Side-chain replacements in a minibinder against a DUF4352 protein

The target is a DUF4352 domain-containing protein from Paenibacillus.

Target sequence: MSGRLMTLNMLLLFLLTSCSAWSGGENTERPPVTVLADGSEIPATVRTADDGESDQEDRQAQYRVLMEQIEEADIPYIRLGETVEIHLGEENRAHYELTDVILLPDGSYKYKMPDNGPETVMISEGSGSFELGMNPAAFLSSNTADYEPGATVRGFRLSGLSGGAQQEIFFVLRTDAGSIGPSL

Starting binder: GTLKIILKVIINKVADDGKGVEEIELIFEIEEDIEKSKEDPEERERRFKLFGREIAKKYGLADDVLIYYDPETNILNINESEESAKKRRR

Modelled complex:
């Protein structure tokens, strides 16, 4: 009896994998987007819309969905200075805008911040990268626990045109507040 | 309990033609747990000045711009001199 239960567990793992393949019922799906850092795949979602970019309410909803799908312990920890790689498949050469916010554990914005001058990531042959730098807003916290390794949750939005439609890639990671933390 | 704190950042940047000053105002809303914060006023000023230095970098300002924090108004001032502006135009 026990051996049959262990066999069922292995079959359940195969079924979970098959569920991912079932979603391919749409014939016009874009190639999968992959975000990688330090050998880890970073959880990401993709939004595509003909009517333009998401507003702030839509963006926060995307981060909340990501954070709900990912248990806090499973959010990848990426150190400052590491390279974040984005693979869009066979996309054309384009400049994508990168937005960077600090999140609370529930996926909401930790700080209300002005939207000033997004950074740009050059996508070439369907791929691009950026170096994970500090976000200055991390210094707005007076809580010393926020300066512990991996305590800062960052939400990123990478946005550009793909095939005439707005493509937005949302992903989350944990990192350090700064390379040299404030002396509190 | 938590408190909502407003930090205003005022950047006075010398115009590209060297005539006059462009004022940029940034407003940050911060939620802080007062009971968990053990920061004294000098530590707060130092932390906000570090933040201001990083904001100045983001706006392409030289590393010698003047940063002043007023704790009574909770305003962080970033002031570019004409000498400092010449460095960034090189």
């Amino acid at each position: 009896m026990s051996g049959r239960l262990m066999t069922l567990n292995m079959l359940l793992l195969f079924l979970l994998t098959s569920c991912s393949a079932w979603s391919g019922g749409e014939n016009t799906e874009r190639p999968p987007v992959t975000v990688l850092a330090d050998g880890s795949e970073i959880p990401a979602t993709v939004r595509t819309a003909d009517d333009g970019e998401s507003d702030q309410e839509d963006r926060q909803a995307q981060y909340r969905v990501l954070m709900e799908q990912i248990e806090e312990a499973d959010i990848p920890y990426i150190r400052l200075g590491e390279t974040v790689e984005i693979h869009l498949g066979e996309e054309n050469r384009a400049h994508y805008e990168l937005t960077d916010v600090i999140l609370l554990p529930d996926g909401s914005y930790k700080y209300k911040m002005p939207d000033n001058g997004p950074e740009t990531v050059m996508i070439s042959e369907g791929s691009g990268s950026f170096e994970l730098g500090m976000n200055p807003a991390a210094f707005l916290s007076s809580n010393t626990a926020d300066y512990e390794p991996g305590a800062t949750v960052r939400g990123f939005r990478l946005s550009g045109l793909s095939g005439g439609a707005q493509q937005e890639i949302f992903f989350v990671l944990r990192t350090d507040a700064g390379s040299i933390g404030p002396s509190l | 309990g938590t408190l909502k704190i407003i930090l205003k950042v005022i950047i006075n940047k010398v115009a590209d033609d060297g005539k006059g000053v462009e004022e940029i105002e940034l407003i940050f809303e911060i939620e802080e747990d007062i009971e968990k914060s053990k920061e004294d006023p000098e530590e707060r000023e130092r932390r906000f000045k570090l933040f201001g230095r990083e904001i100045a970098k983001k706006y392409g300002l030289a590393d010698d711009v003047l940063i002043y924090y007023d704790p009574e108004t909770n305003i962080l001032n970033i002031n570019e001199s004409e000498e400092s502006a010449k460095k960034r135009r090189r």

Every structure and every effect on binding described here comes from computation, not from experiment.

Problem: What happens to binding when the binder takes I27F and F51I?

Solution: It likely falls sharply. In the starting design, our first parent, helix residue F51 rests against the target's P136, A137 and L140, while strand residue I27 only grazes the target. The variant cannot be placed reliably, so its contacts offer no explanation and neither replacement can be singled out. We keep the parent until a round improves on it.

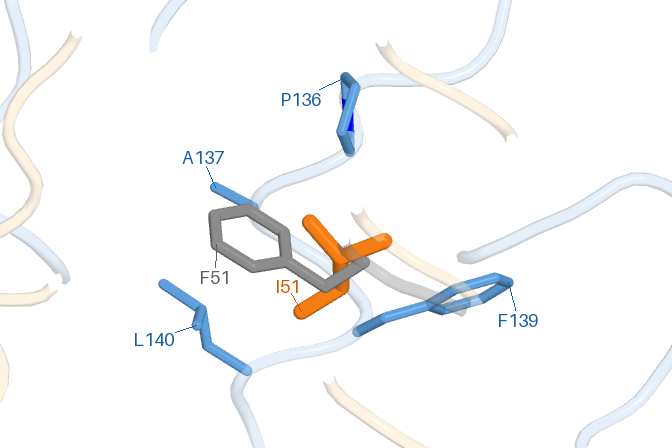
F51I, with the old side chain in gray, the new one in orange, and target residues P136, A137, F139 and L140 in blue. Here and below, any dashes link polar atoms that lie close in one sampled model; the text follows the consensus of the predictions, so the two can differ.

Problem: Up, down or flat: how does E29V affect binding?

Solution: Flat, by prediction. Valine gives up the salt bridge to the target's K112 but still lies against it and keeps the hydrogen bond between the two backbones. The charge at this strand position seems dispensable.

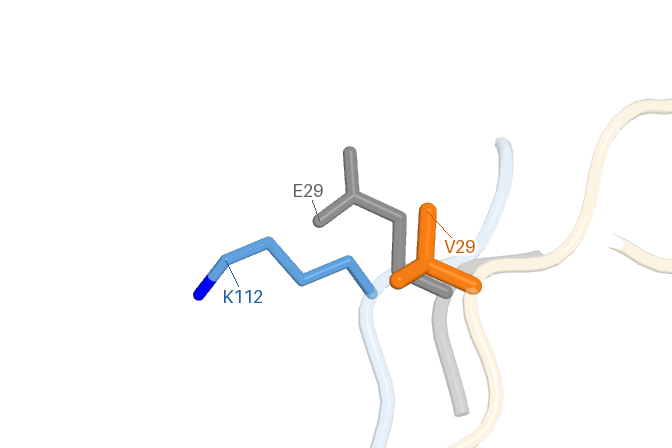
E29V beside target residue K112.

Problem: Do I30V and R47Q make the binder stick better?

Solution: No, predicted binding is worse. On the strand, V30 still meets the target's L140. On the helix, R47 hydrogen-bonds to the target backbone at F139, L140 and S141, which the shorter glutamine hardly reaches. That loss is the likelier cause, despite new hydrogen bonds from binder residues D33 and R44.

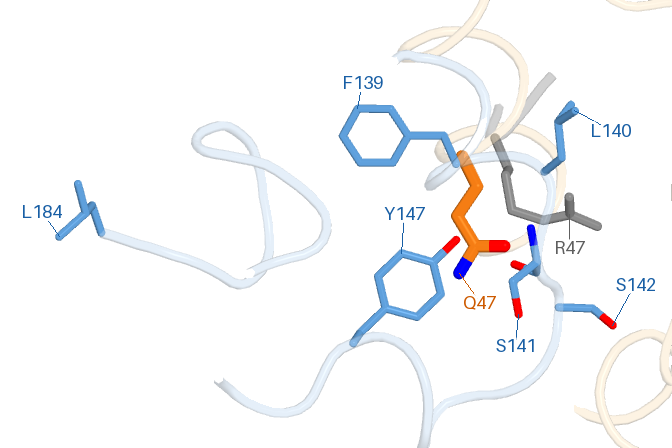
R47Q with target residues F139, L140, S141 and S142.

Problem: Would you expect F28Y to loosen the binder's hold?

Solution: No, the modelled hold tightens, and F28Y joins the parent. Either ring reaches from the strand to the target's M113, P114 and L140. The gains lie elsewhere: binder R47 meets target P182, F48 meets L140, and K58 forms a salt bridge with E119. The hydroxyl's effect may therefore be indirect.

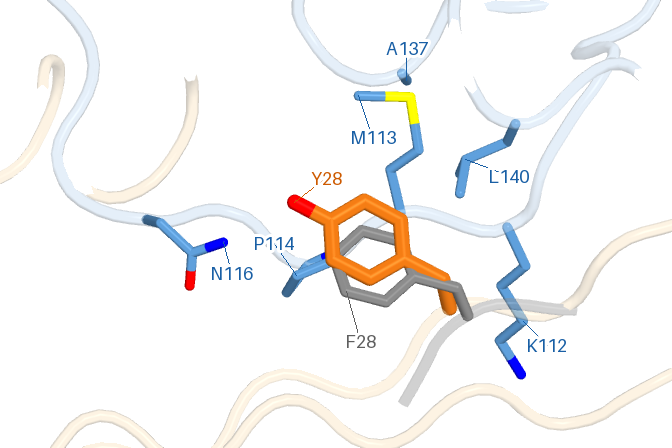
F28Y among target residues M113, P114, A137 and L140.

Problem: What verdict would you give L50M with E54V?

Solution: Strongly unfavourable, in the prediction. Both helix positions keep touching the target's F139, but M50 trades P182 for I180, and V54 loses M134. The salt bridge from binder K58 also goes. Valine is short and a poor helix former, which may contribute, although the two replacements are not separated.

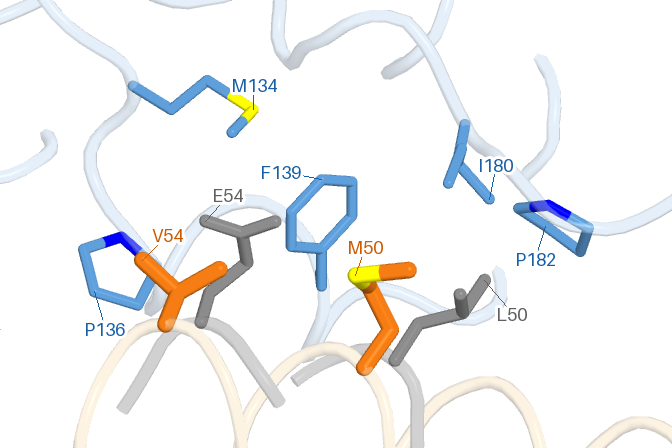
L50M and E54V with target residues M134, P136, F139, I180 and P182.

Problem: What happens to binding in the E43Q variant?

Solution: It likely stays put. E43, on the helix, has no lasting contact with the target. Glutamine reaches the target's L184, but this apparently adds little, and the parent keeps glutamate.

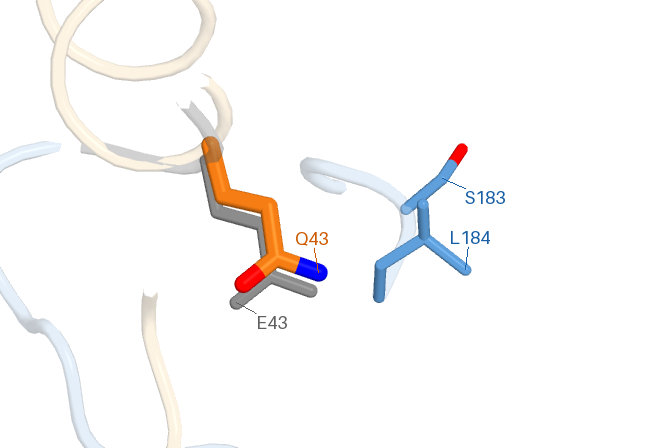
E43Q near target residues S183 and L184.

Problem: Up, down or flat: where do E32Q and K58A take binding?

Solution: Down, as computed. On the strand, Q32 turns a glancing contact into hydrogen bonds with the target's S142 and the backbone of L140. On the helix, alanine loses both lysine's salt bridge to target E119 and its contact with P136, which plausibly outweighs that gain.

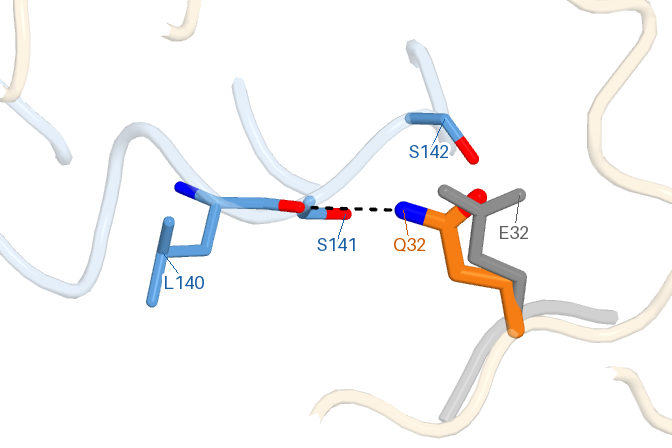
E32Q beside target residues L140, S141 and S142.

Problem: In your view, do L26M and R47G help the binder stick?

Solution: No, binding is expected to weaken. Strand residue 26 meets the target's P114 either way. Glycine, however, has no side chain to supply arginine's hydrogen bonds to the target backbone, and it tends to destabilise helices. Binder Y28 also loses touch with target L140.

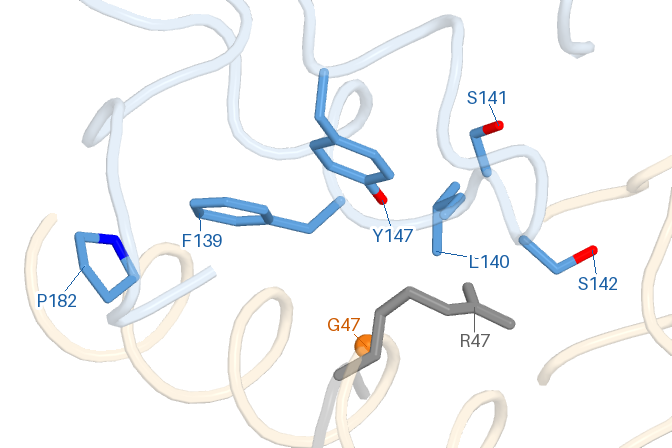
R47G with target residues F139, L140, S141, S142 and P182.

Problem: Would you expect I27L and I30M to loosen the hold?

Solution: No, the predicted hold is about the same, so neither is kept. L27 only skims the target, as I27 does, and M30 covers the target's Y111 and L140 much like isoleucine. Both strand positions seem to tolerate these hydrophobic exchanges.

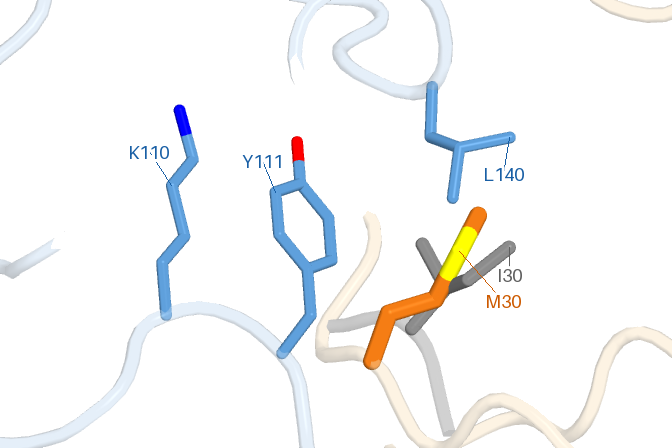
I30M beside target residues K110, Y111 and L140.

Problem: What is your verdict on F48Y with I55L?

Solution: Favourable: computed binding rises, and both helix replacements enter the parent. Position 48 still presents a ring to the target's L140, and position 55 an aliphatic side chain to P136, while binder E32 gains a hydrogen bond to target S142. A subtly better fit is plausible, but we cannot say which replacement supplies it.

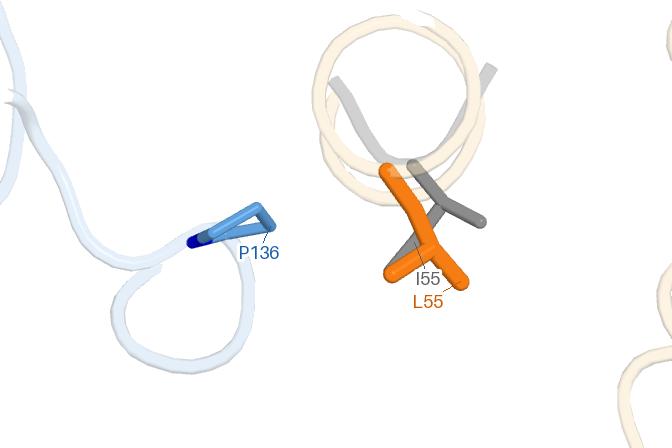
I55L next to target residue P136.

Problem: What becomes of binding with Y28D and I30V?

Solution: It likely goes down. Aspartate hydrogen-bonds to the target backbone at K112 and M113 but abandons the ring's contacts with P114 and L140. The smaller V30 loses target Y111, and binder E29 loses its backbone bond to K112. New polar contacts seem a poor exchange for the strand's original fit.

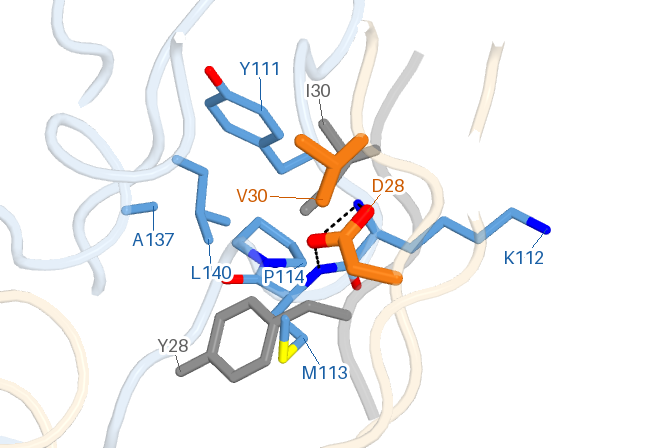
Y28D and I30V with target residues Y111, K112, M113, P114 and L140.

Problem: Up, down or flat for E43A?

Solution: Flat, the model says, and the parent stands. Glutamate only brushes the target's L184, and alanine makes no regular contact. Together with E43Q, this suggests that position 43 contributes little.

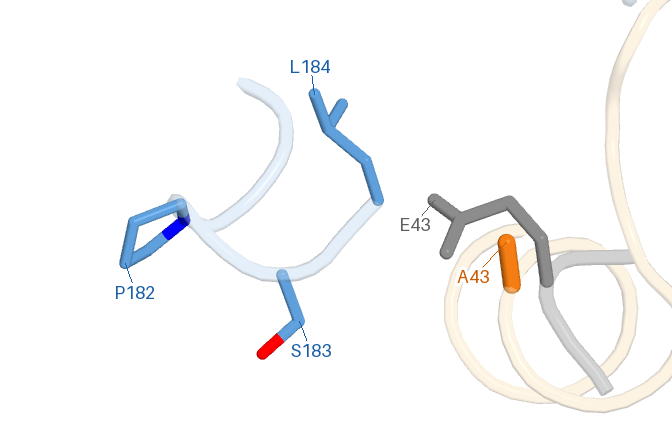
E43A near target residues P182, S183 and L184.

Problem: Does the binder stick better with I30Y and F51M?

Solution: Yes, predicted binding improves, and both are carried forward. Y30 offers a broader surface than isoleucine to the same target residues, Y111 and L140. M51 keeps target P136 and L140 and exchanges A137 for F139. A flexible methionine may settle well on this nonpolar patch, though the credit belongs to the pair.

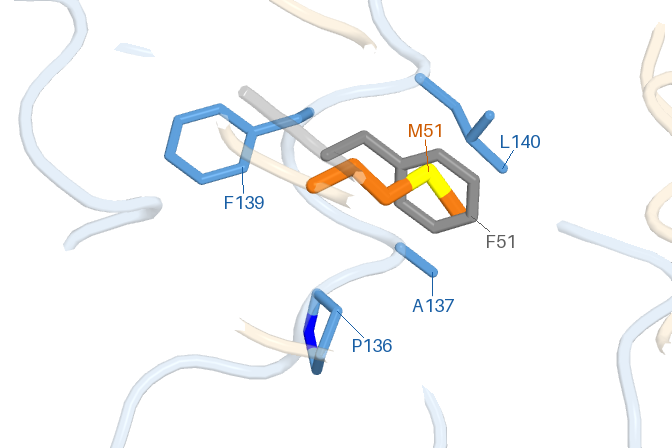
F51M among target residues P136, A137, F139 and L140.

Problem: Should M51V with K58Y loosen the hold?

Solution: Yes, it loosens in the model. The shorter V51 keeps the target's F139 and L140 but no longer reaches P136. Y58 gives up lysine's contact with the acidic target residue E119 and scarcely meets G117 and P136. Lost reach and lost charge could both matter.

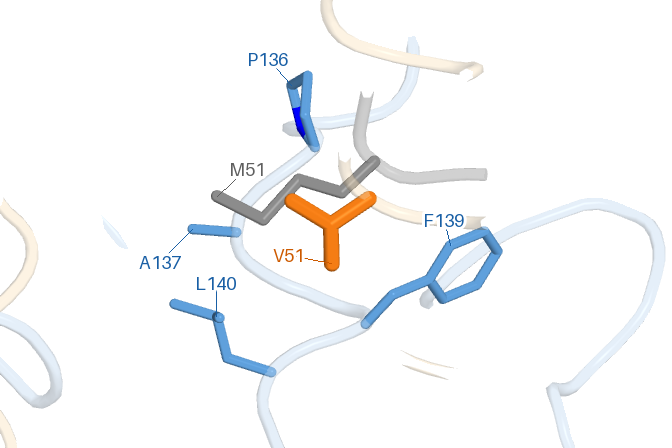
M51V among target residues P136, A137, F139 and L140.

Problem: How would you judge E32L with R47V?

Solution: Very unfavourable; predicted binding drops steeply. Leucine cannot make E32's hydrogen bond to the target's S142. Valine touches target F139 and P182 but forfeits arginine's bonds to the backbone. This stretch of the target appears to need polar partners.

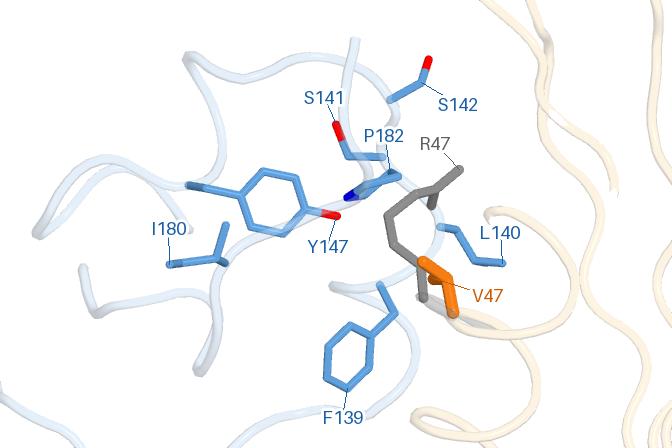
R47V with target residues F139, L140, S141, S142 and P182.

Problem: What happens to binding with R47Y and E54W?

Solution: It likely falls a long way. W54 adds the target's F139 and L184 to glutamate's contacts with M134 and P136, and Y47 leans on target F139 and Y147. Arginine's hydrogen bonds are gone, however, and extra aromatic surface apparently cannot make up for them.

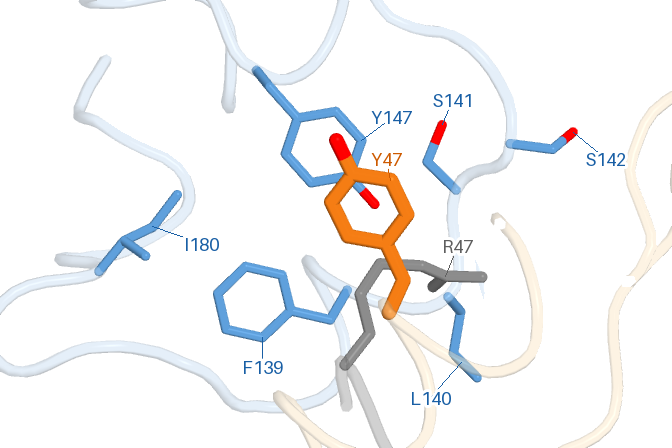
R47Y with target residues F139, L140, S141 and Y147.

Problem: Up, down or flat: what do Y28H and R47L do?

Solution: Far down, by prediction. No dependable bound arrangement emerges, so we can reason only from the parent. Histidine is smaller and more polar than the ring covering the target's M113, P114, A137 and L140, and leucine's side chain cannot donate hydrogen bonds as arginine's does.

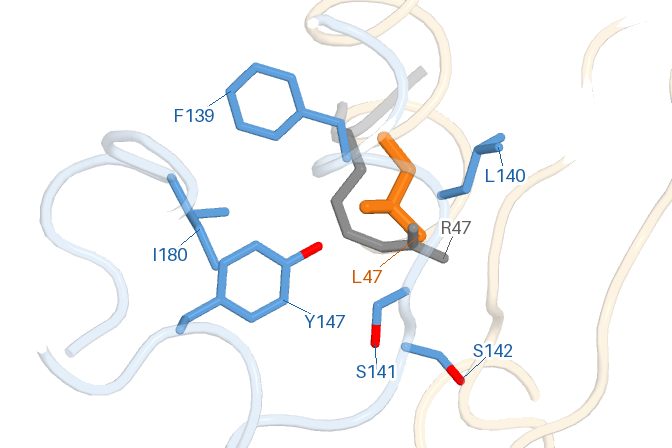
R47L, with the variant laid onto the parent's pose, beside target residues F139, L140, S141 and S142.

Problem: Does Y28F make the binder stick better?

Solution: No, modelled binding stays roughly where it is, and Y28 remains. Phenylalanine covers the same target residues, M113, P114, A137 and L140. The earlier advantage of tyrosine thus seems to depend on the surrounding side chains, several of which now differ.

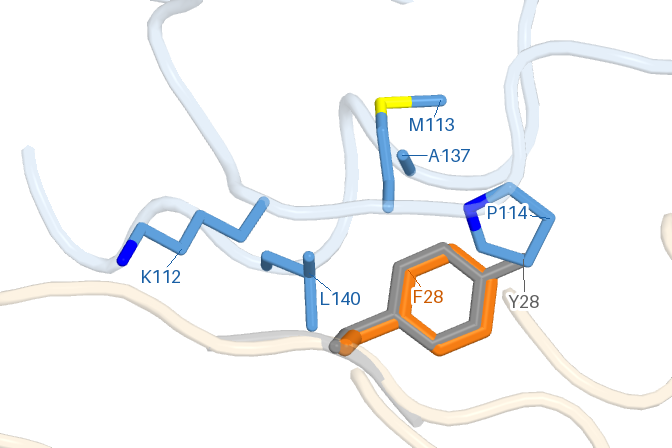
Y28F among target residues M113, P114, A137 and L140.

The best design carries F28Y, I30Y, F48Y, F51M and I55L, and is predicted to bind far better than the start.

Its sequence: GTLKIILKVIINKVADDGKGVEEIELIYEYEEDIEKSKEDPEERERRYKLMGRELAKKYGLADDVLIYYDPETNILNINESEESAKKRRR

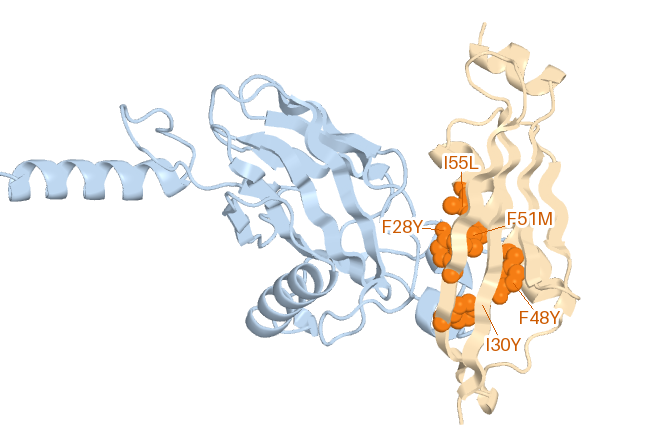
The whole final complex, with the target in pale blue, the binder in pale orange and the side chains that differ from the start as orange spheres.

What does this target want from a binder? The predictions favour arginine at binder position 47, donating hydrogen bonds to the target backbone at F139, L140 and S141. Every variant lacking it fares worse, although each also carries a second replacement.

They also favour nonpolar cover around the target's L140 and P136. The binder strand supplies tyrosine or phenylalanine at 28 and a sizeable side chain at 30, with the backbone of 29 bonded to target K112. The helix supplies Y48, L50, M51 and L55. Around these, the best design retains E32 for target S142, E54 against M134 and P136, and K58 beside E119, while the side chains at binder positions 29 and 43 appear freer to vary.

Judging from paired replacements, the predictions discourage aspartate at 28, valine at 51 or 54, removing the lysine at 58 and, above all, trading the hydrogen bonds of R47 for hydrophobic contact.